Researcher: The target is the N-terminal region of a pilus formation protein from Pseudomonas, and the site is a stretch of beta strands with the loops around them. The binder is a nanobody.

Target sequence: MKFHAWFLLLIIPAMSAHAEGRNIVVPHDPTGQHALVEKTGAPTNRIVVTRRESLLGVIYSKRVYNCANHTVNLVGTGSTLEIMESAQAVSGMGPVIRDSTAEYIQTEACS

Starting nanobody: QLQLQESGPGLVKPSETLSLTCTVSGGSISKYGSFWSWIRQPPGKGLEWIGHISYSGSTTYNPSLKNRVTISVDTSKNQFSLKLSSVTAADTAVYYCARIHVMYDPGPSRGQGTLVTVSS

The two are predicted to dock like this:
Amino acid sequence: MKFHAWFLLLIIPAMSAHAEGRNIVVPHDPTGQHALVEKTGAPTNRIVVTRRESLLGVIYSKRVYNCANHTVNLVGTGSTLEIMESAQAVSGMGPVIRDSTAEYIQTEACS
Amino acid sequence: QLQLQESGPGLVKPSETLSLTCTVSGGSISKYGSFWSWIRQPPGKGLEWIGHISYSGSTTYNPSLKNRVTISVDTSKNQFSLKLSSVTAADTAVYYCARIHVMYDPGPSRGQGTLVTVSS
Repeated sequence: MKFHAWFLLLIIPAMSAHAEGRNIVVPHDPTGQHALVEKTGAPTNRIVVTRRESLLGVIYSKRVYNCANHTVNLVGTGSTLEIMESAQAVSGMGPVIRDSTAEYIQTEACS
Repeated sequence: QLQLQESGPGLVKPSETLSLTCTVSGGSISKYGSFWSWIRQPPGKGLEWIGHISYSGSTTYNPSLKNRVTISVDTSKNQFSLKLSSVTAADTAVYYCARIHVMYDPGPSRGQGTLVTVSS
């Protein structure tokens, strides 16, 4: 009698959730845990997705940085990655503001 | 300066619907990047997230509550609301409304909280 262990390998898709992803400290937001989810693109068009988790829920945000001139655009945000990706940017590229969430994320985005 | 204030009945009978409103002043509820949340704290227990509604009207709810929860917005009054149906004594809690802004916010803003008691 041949015993075959049917091991159903549930391939977890390569989620953008980085288990070893870098935490991003945002000093004015001590109750929020910010984590890097995705970092792609060239330094002049660096795309960063972050996850903010707190007792107020989960928010994903997509930012585009130009690391050469220190500008940023919030191009999407939402409670899920799908909602974030479907959102429309409204602000355009502007300067990274001192002590803003975008400035603390810039350290990771542009390193 | 952004301010949030909860309002609604402090006493709700079992099986009825809990209804709360959060009035927002010092900022627009429709501002891009804003997320408007309801949380609660039952007596002697930790804080529990109920759900949130975004600047665009998209809602996300705690899975354990989603069948009983509706969060809505009234932009003309700059308010957002919670309805929690079919309440029991387990829904007795202090209810808070809160805002997260993902762009230039120094951190979340929260109301003072309002006690809602479910009792016959």

How do the two meet?

Modeller: Every structure and binding effect here is computed, not measured. Numbering runs sequentially along each chain, without an antibody scheme. Leu56, on a target loop, rests among the binder's Ser37, Ile39, Trp49, Ala98, Ile100 and Pro108, while the CDR loops cover the target's strands around Ile59, Leu74 and Thr77. Each trial is compared with the template, the best design so far.

Researcher: Is V102L, in CDR3, a gain or a loss for binding, in your view?

Modeller: A predicted loss. The binder's Val102 lies against target Ile59 and Thr77, and its backbone hydrogen-bonds to target Arg63. With leucine, no reliable binding arrangement emerges. The longer side chain may fit poorly against these strands, so valine stays.

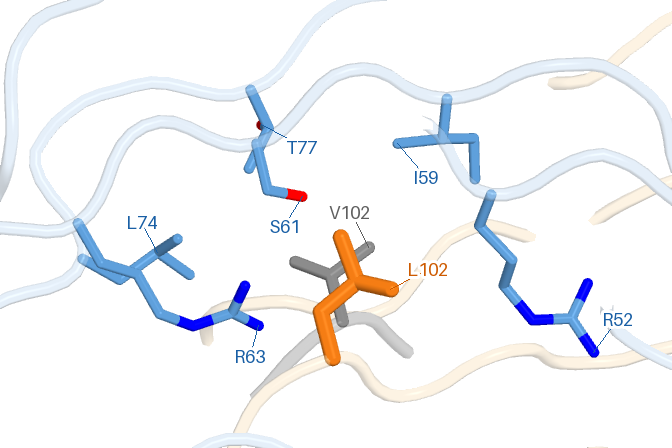
V102L near target Ile59, Arg63 and Thr77, with the old side chain gray, the new one orange and target residues blue. Each close-up shows one of several predicted models, with close polar atoms joined by dashes; the discussion ignores those that don't recur across predictions.

Researcher: With Y32E in CDR1 and A98S in CDR3, would you call the binder stronger or weaker?

Modeller: Weaker, by prediction. Binder Tyr32 covers target Leu74 and Val90, and binder Ala98 touches target Leu56. The variant cannot be placed with confidence. Both changes bring polar groups toward greasy surfaces, a plausible cost, but their effects cannot be separated.

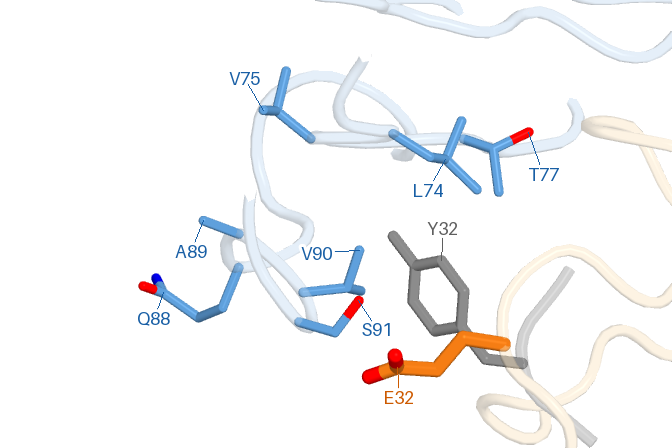
Y32E beside target Leu74, Thr77 and Val90.

Researcher: Would Y55F in CDR2, together with P106N in CDR3, count as affinity-maturing?

Modeller: Yes, the pair matures predicted affinity, and both enter the template. Binder residue 55 loses its hydroxyl and still leans on target Thr77. Residue 106 only grazes target His28, as either proline or asparagine. These contacts explain neither the gain nor which change supplies it.

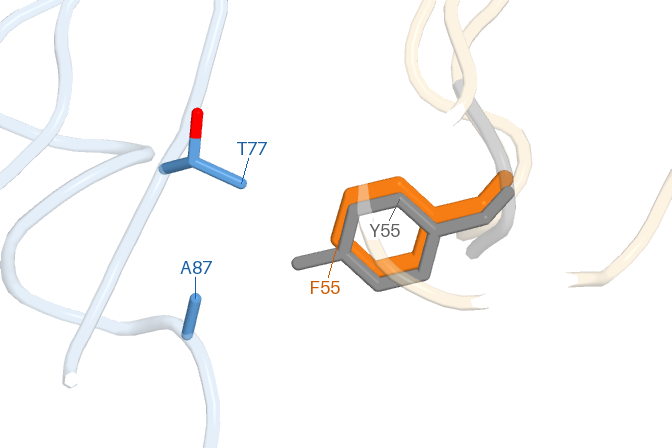
Y55F with target Thr77 and Ala87.

Researcher: Which direction does affinity move with Y32S?

Modeller: Downward, as modelled. In this template, the tyrosine spans target Leu74, Thr77 and Val90, whereas serine merely brushes Val90. Serine is probably too short to cover this patch of strand and loop, and Tyr32 is kept.

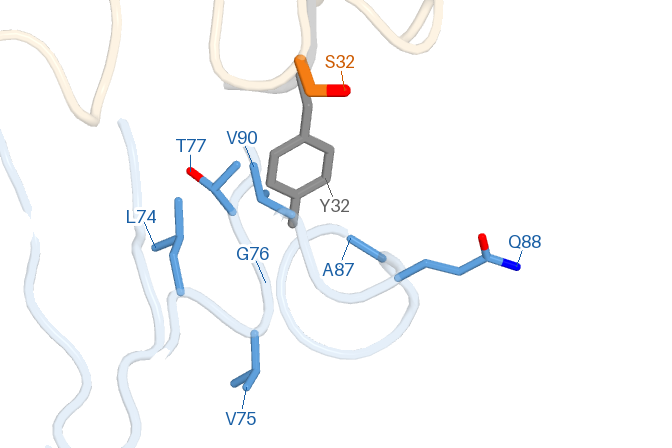
Y32S facing target Leu74, Thr77 and Val90.

Researcher: Suppose F55N and A98F were present. Would this become a poorer binder?

Modeller: Yes, a far poorer one is predicted. The template sets Phe55 against target Thr77 and Ala98 against target Leu56, but the variant finds no convincing fit. Phenylalanine may crowd the space Leu56 occupies, and asparagine gives up the ring over Thr77. Either could be responsible.

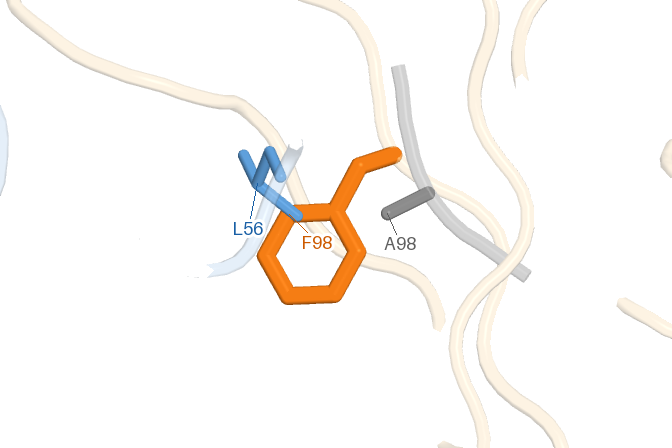
A98F next to target Leu56.

Researcher: Will I100F, in CDR3, let the binder engage the target more strongly?

Modeller: Yes, more strongly in the prediction, so it joins the template. Isoleucine touches target Arg52, Leu56 and Ile59, while phenylalanine keeps Arg52 and Ile59. Elsewhere, binder Tyr32 gains contact with target Gln88 and Ala89, and binder Val102 loses it with Ile59. A flat ring may suit the arginine's planar group and the neighbouring isoleucine, though the shifts elsewhere could also contribute.

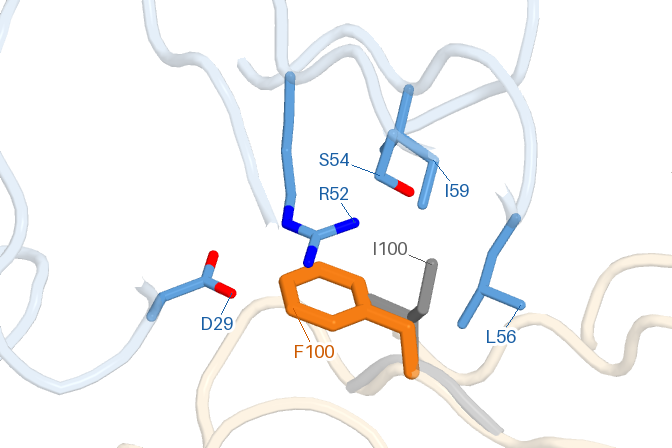
I100F among target Arg52, Leu56 and Ile59.

Researcher: Do you see G107Q, in CDR3, as a gain or a loss?

Modeller: A loss in computed binding. Glycine lightly touches target His28 and Asp29, and glutamine only skims His28. Binder Asp105 loses its backbone hydrogen bond to His28 and its packing against His28 and target Ser100. New contacts from binder Ser58, Thr60 and Asn106, to target Ile83, Ser79 and His28 respectively, apparently do not compensate. Glycine may permit a loop shape that positions residue 105, and it stays.

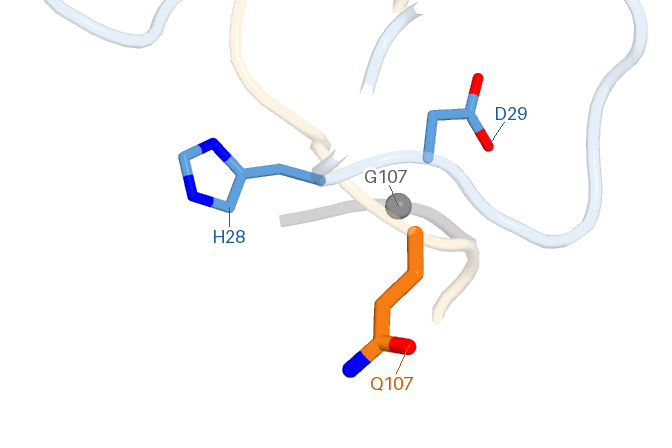
G107Q near target His28 and Asp29.

Researcher: If F100W and G107Q were made together, would the result be stronger or weaker?

Modeller: It is expected to be weaker. Tryptophan keeps target Arg52 and Ile59 and also reaches Asp29, while Gln107 has no lasting target contact. Binder Asp105 loses the same interactions as with G107Q alone. That points toward the glutamine and leaves tryptophan's own effect unresolved.

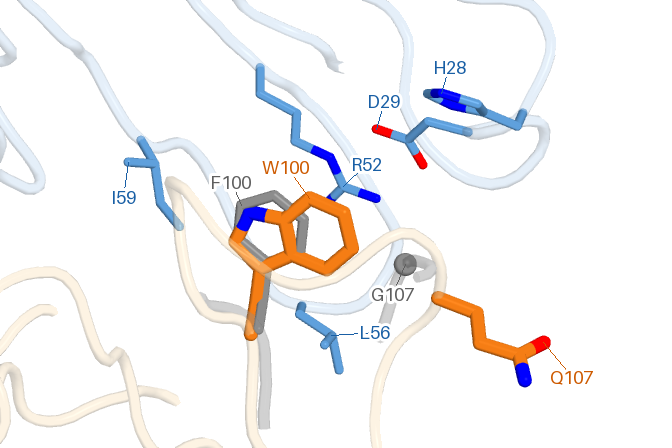
F100W and G107Q with target His28, Asp29, Arg52 and Ile59.

Researcher: Would D105L, in CDR3, be an affinity-maturing change?

Modeller: No, predicted affinity stays about flat, and the template keeps aspartate. Leucine retains the backbone hydrogen bond to target His28 and the contact with target Ser100. It gives up aspartate's packing against His28 and its side-chain hydrogen bonds to His28 and target Thr101. Perhaps shedding the charge offsets those losses.

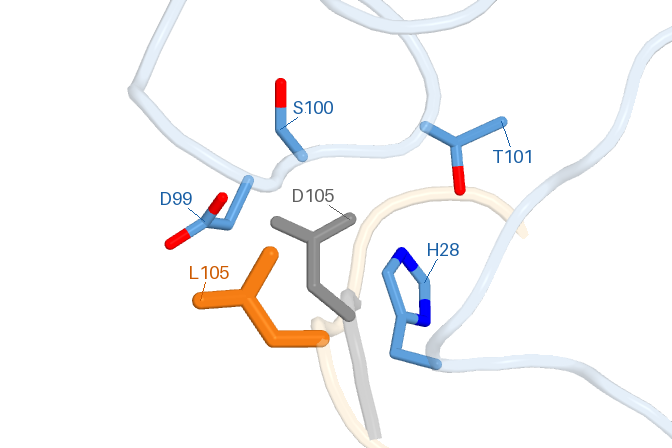
D105L beside target His28, Ser100 and Thr101.

Researcher: Where does affinity go with F35L in CDR1 and Y104A in CDR3?

Modeller: Sharply downward, according to the prediction. Binder Phe35 lies across target Ile59, Thr77 and Gly78, while binder Tyr104 has only glancing contact with target His28 and Thr101. No dependable complex emerges for the variant. Losing the ring over the strands is the likelier cause, but Tyr104 might support the shape of CDR3.

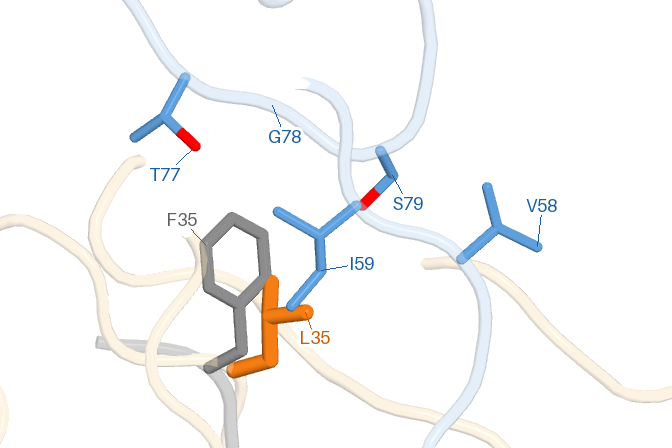
F35L laid onto the earlier design's pose, near target Ile59, Thr77 and Gly78.

Researcher: Suppose CDR1 carried S37W. Would the binder be poorer?

Modeller: Yes, much poorer, as computed. Binder Ser37 touches target Leu56 and hydrogen-bonds to its backbone. With tryptophan, the binder's placement becomes uncertain. The large ring removes the hydroxyl and probably fills the hollow that receives the target's leucine.

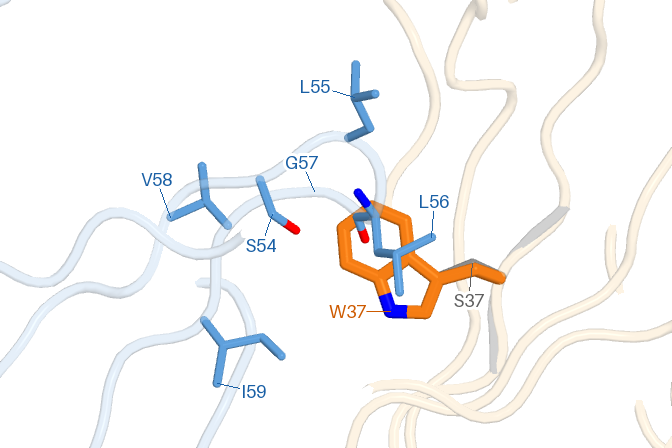
S37W laid onto the earlier design's pose, by target Leu55, Leu56 and Gly57.

Researcher: Will V102A let it engage more strongly?

Modeller: No, far less strongly in the model. Alanine keeps valine's backbone hydrogen bond to target Arg63 and its contact with target Thr77, and binder Thr60 gains a hydrogen bond to target Ser79. The contacts do not explain the drop. Since leucine also loses here, valine's compact, branched shape may be what matters.

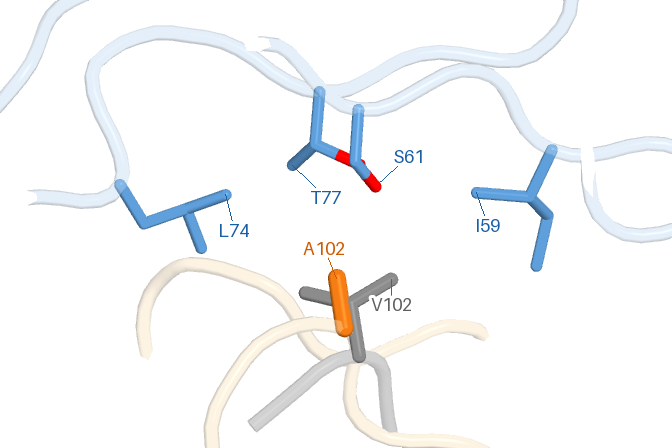
V102A against target Ile59, Leu74 and Thr77.

Researcher: Is Y32N, combined with H52W in CDR2, a gain or a loss?

Modeller: A large predicted loss. Binder Tyr32 now touches target Leu74, Thr77, Gln88, Ala89 and Val90, and hydrogen-bonds to the Thr77 backbone. Binder His52 hydrogen-bonds to target Ser79 and the Leu56 backbone. The variant has no trustworthy bound position. Asparagine probably lacks the reach, and tryptophan may be too bulky for histidine's polar niche, but neither is isolated.

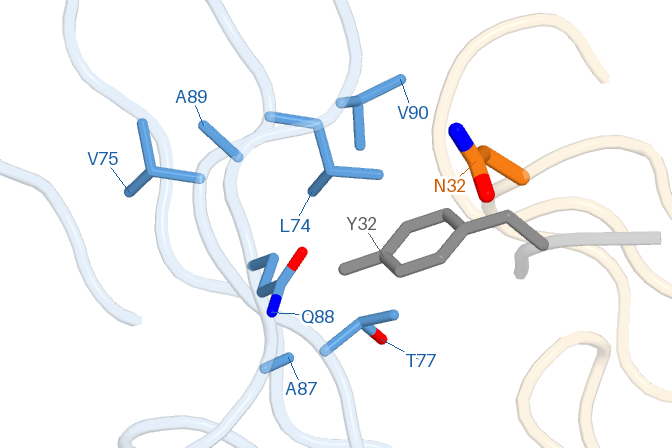
Y32N with target Leu74, Thr77, Gln88, Ala89 and Val90.

Researcher: If F55Y restored the tyrosine, would binding be stronger or weaker?

Modeller: Weaker, as modelled. Tyrosine keeps the contact with target Thr77 and adds a hydrogen bond to its backbone, yet binder Tyr32 loses its packing against target Gln88 and Ala89. The hydroxyl may disturb how that other ring settles, so an added hydrogen bond need not help. Phe55 stays, and this suggests it contributes to the earlier gain with P106N.

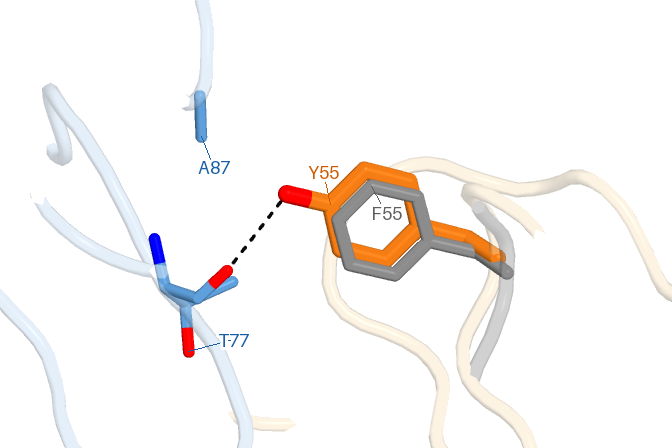
F55Y near target Thr77 and Ala87.

Researcher: Would Y32T with F35L mature affinity?

Modeller: No, the pair severely erodes predicted affinity. The binder's Tyr32 and Phe35 both meet target Thr77, with Tyr32 extending to the loop around Ala89 and Phe35 to Ile59 and Gly78. Without them, no clear binding mode appears. Smaller side chains probably leave this surface poorly covered, although each change's share is unknown.

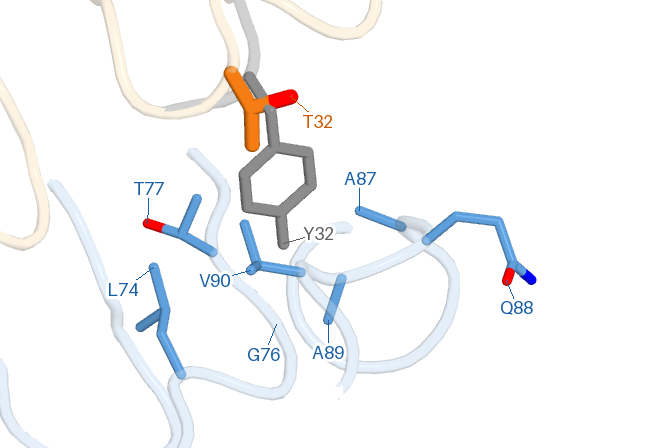
Y32T laid onto the earlier design's pose, beside target Leu74, Thr77, Ala89 and Val90.

Researcher: Which way does affinity move with D105N?

Modeller: Upward, by prediction, and the template takes it. Asparagine preserves aspartate's hydrogen bonds to target His28 and Thr101 and its packing against His28 and Ser100, so the contacts alone show no reason. Removing a negative charge near target Asp99 may help. That fits leucine too, which drops the charge but sacrifices hydrogen bonds and only breaks even.

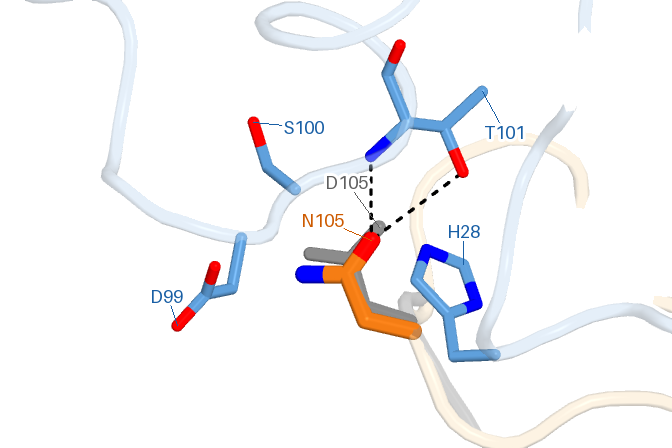
D105N among target His28, Asp99, Ser100 and Thr101.

Researcher: Suppose N105Q and G107T were present. Would that make a poorer binder?

Modeller: Yes, a poorer one is expected. Glutamine still touches target His28 but trades the hydrogen bonds to His28 and Thr101 for bonds to target Asp99, and loses Ser100. Threonine lacks even glycine's faint contact with target His28 and Asp29. Extra length at 105 or reduced flexibility at 107 could be the cause, and neither change is kept.

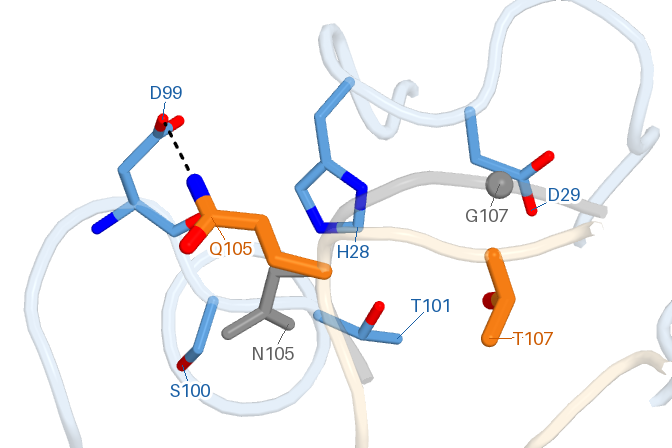
N105Q and G107T with target His28, Asp29, Asp99, Ser100 and Thr101.

Researcher: Which design comes out best overall?

Modeller: The one carrying Y55F, I100F, D105N and P106N. Its predicted binding is far better than the starting nanobody's, and its interface is modelled with confidence.

Final nanobody: QLQLQESGPGLVKPSETLSLTCTVSGGSISKYGSFWSWIRQPPGKGLEWIGHISFSGSTTYNPSLKNRVTISVDTSKNQFSLKLSSVTAADTAVYYCARFHVMYNNGPSRGQGTLVTVSS

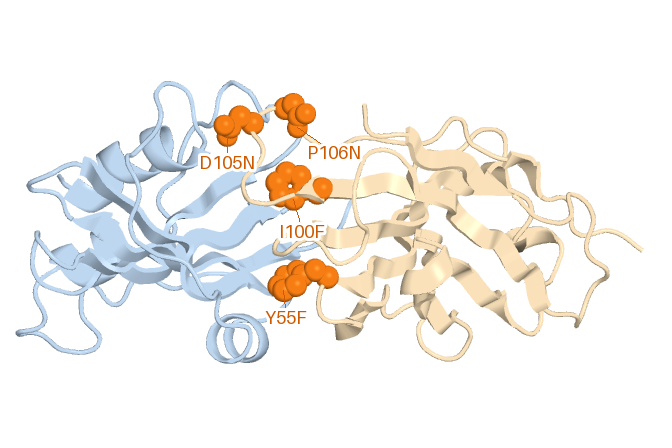
The whole final complex, with the target pale blue, the binder pale orange and the side chains of Y55F, I100F, D105N and P106N as orange spheres.

Researcher: What does this target want from a binder?

Modeller: The predictions favor a snug pocket for target Leu56, lined by binder Ile39, Trp49 and Pro108 and the small Ser37 and Ala98, with Ser37, Trp49 and His52 hydrogen-bonding to the leucine's backbone. Over the strands they favor aromatic binder residues: Tyr32, Phe35 and Phe55 around target Thr77, and Phe100 against target Arg52 and Ile59. In CDR3 they prefer valine at 102, a neutral asparagine at 105 that bonds to target His28 and Thr101, and glycine at 107.

They argue against bulk at binder position 37, shrinking Tyr32, a hydroxyl on Phe55, leucine or alanine at 102, and glutamine at 107. Replacing Phe35, His52 or Ala98 also looks unfavorable, though that evidence comes only from paired changes.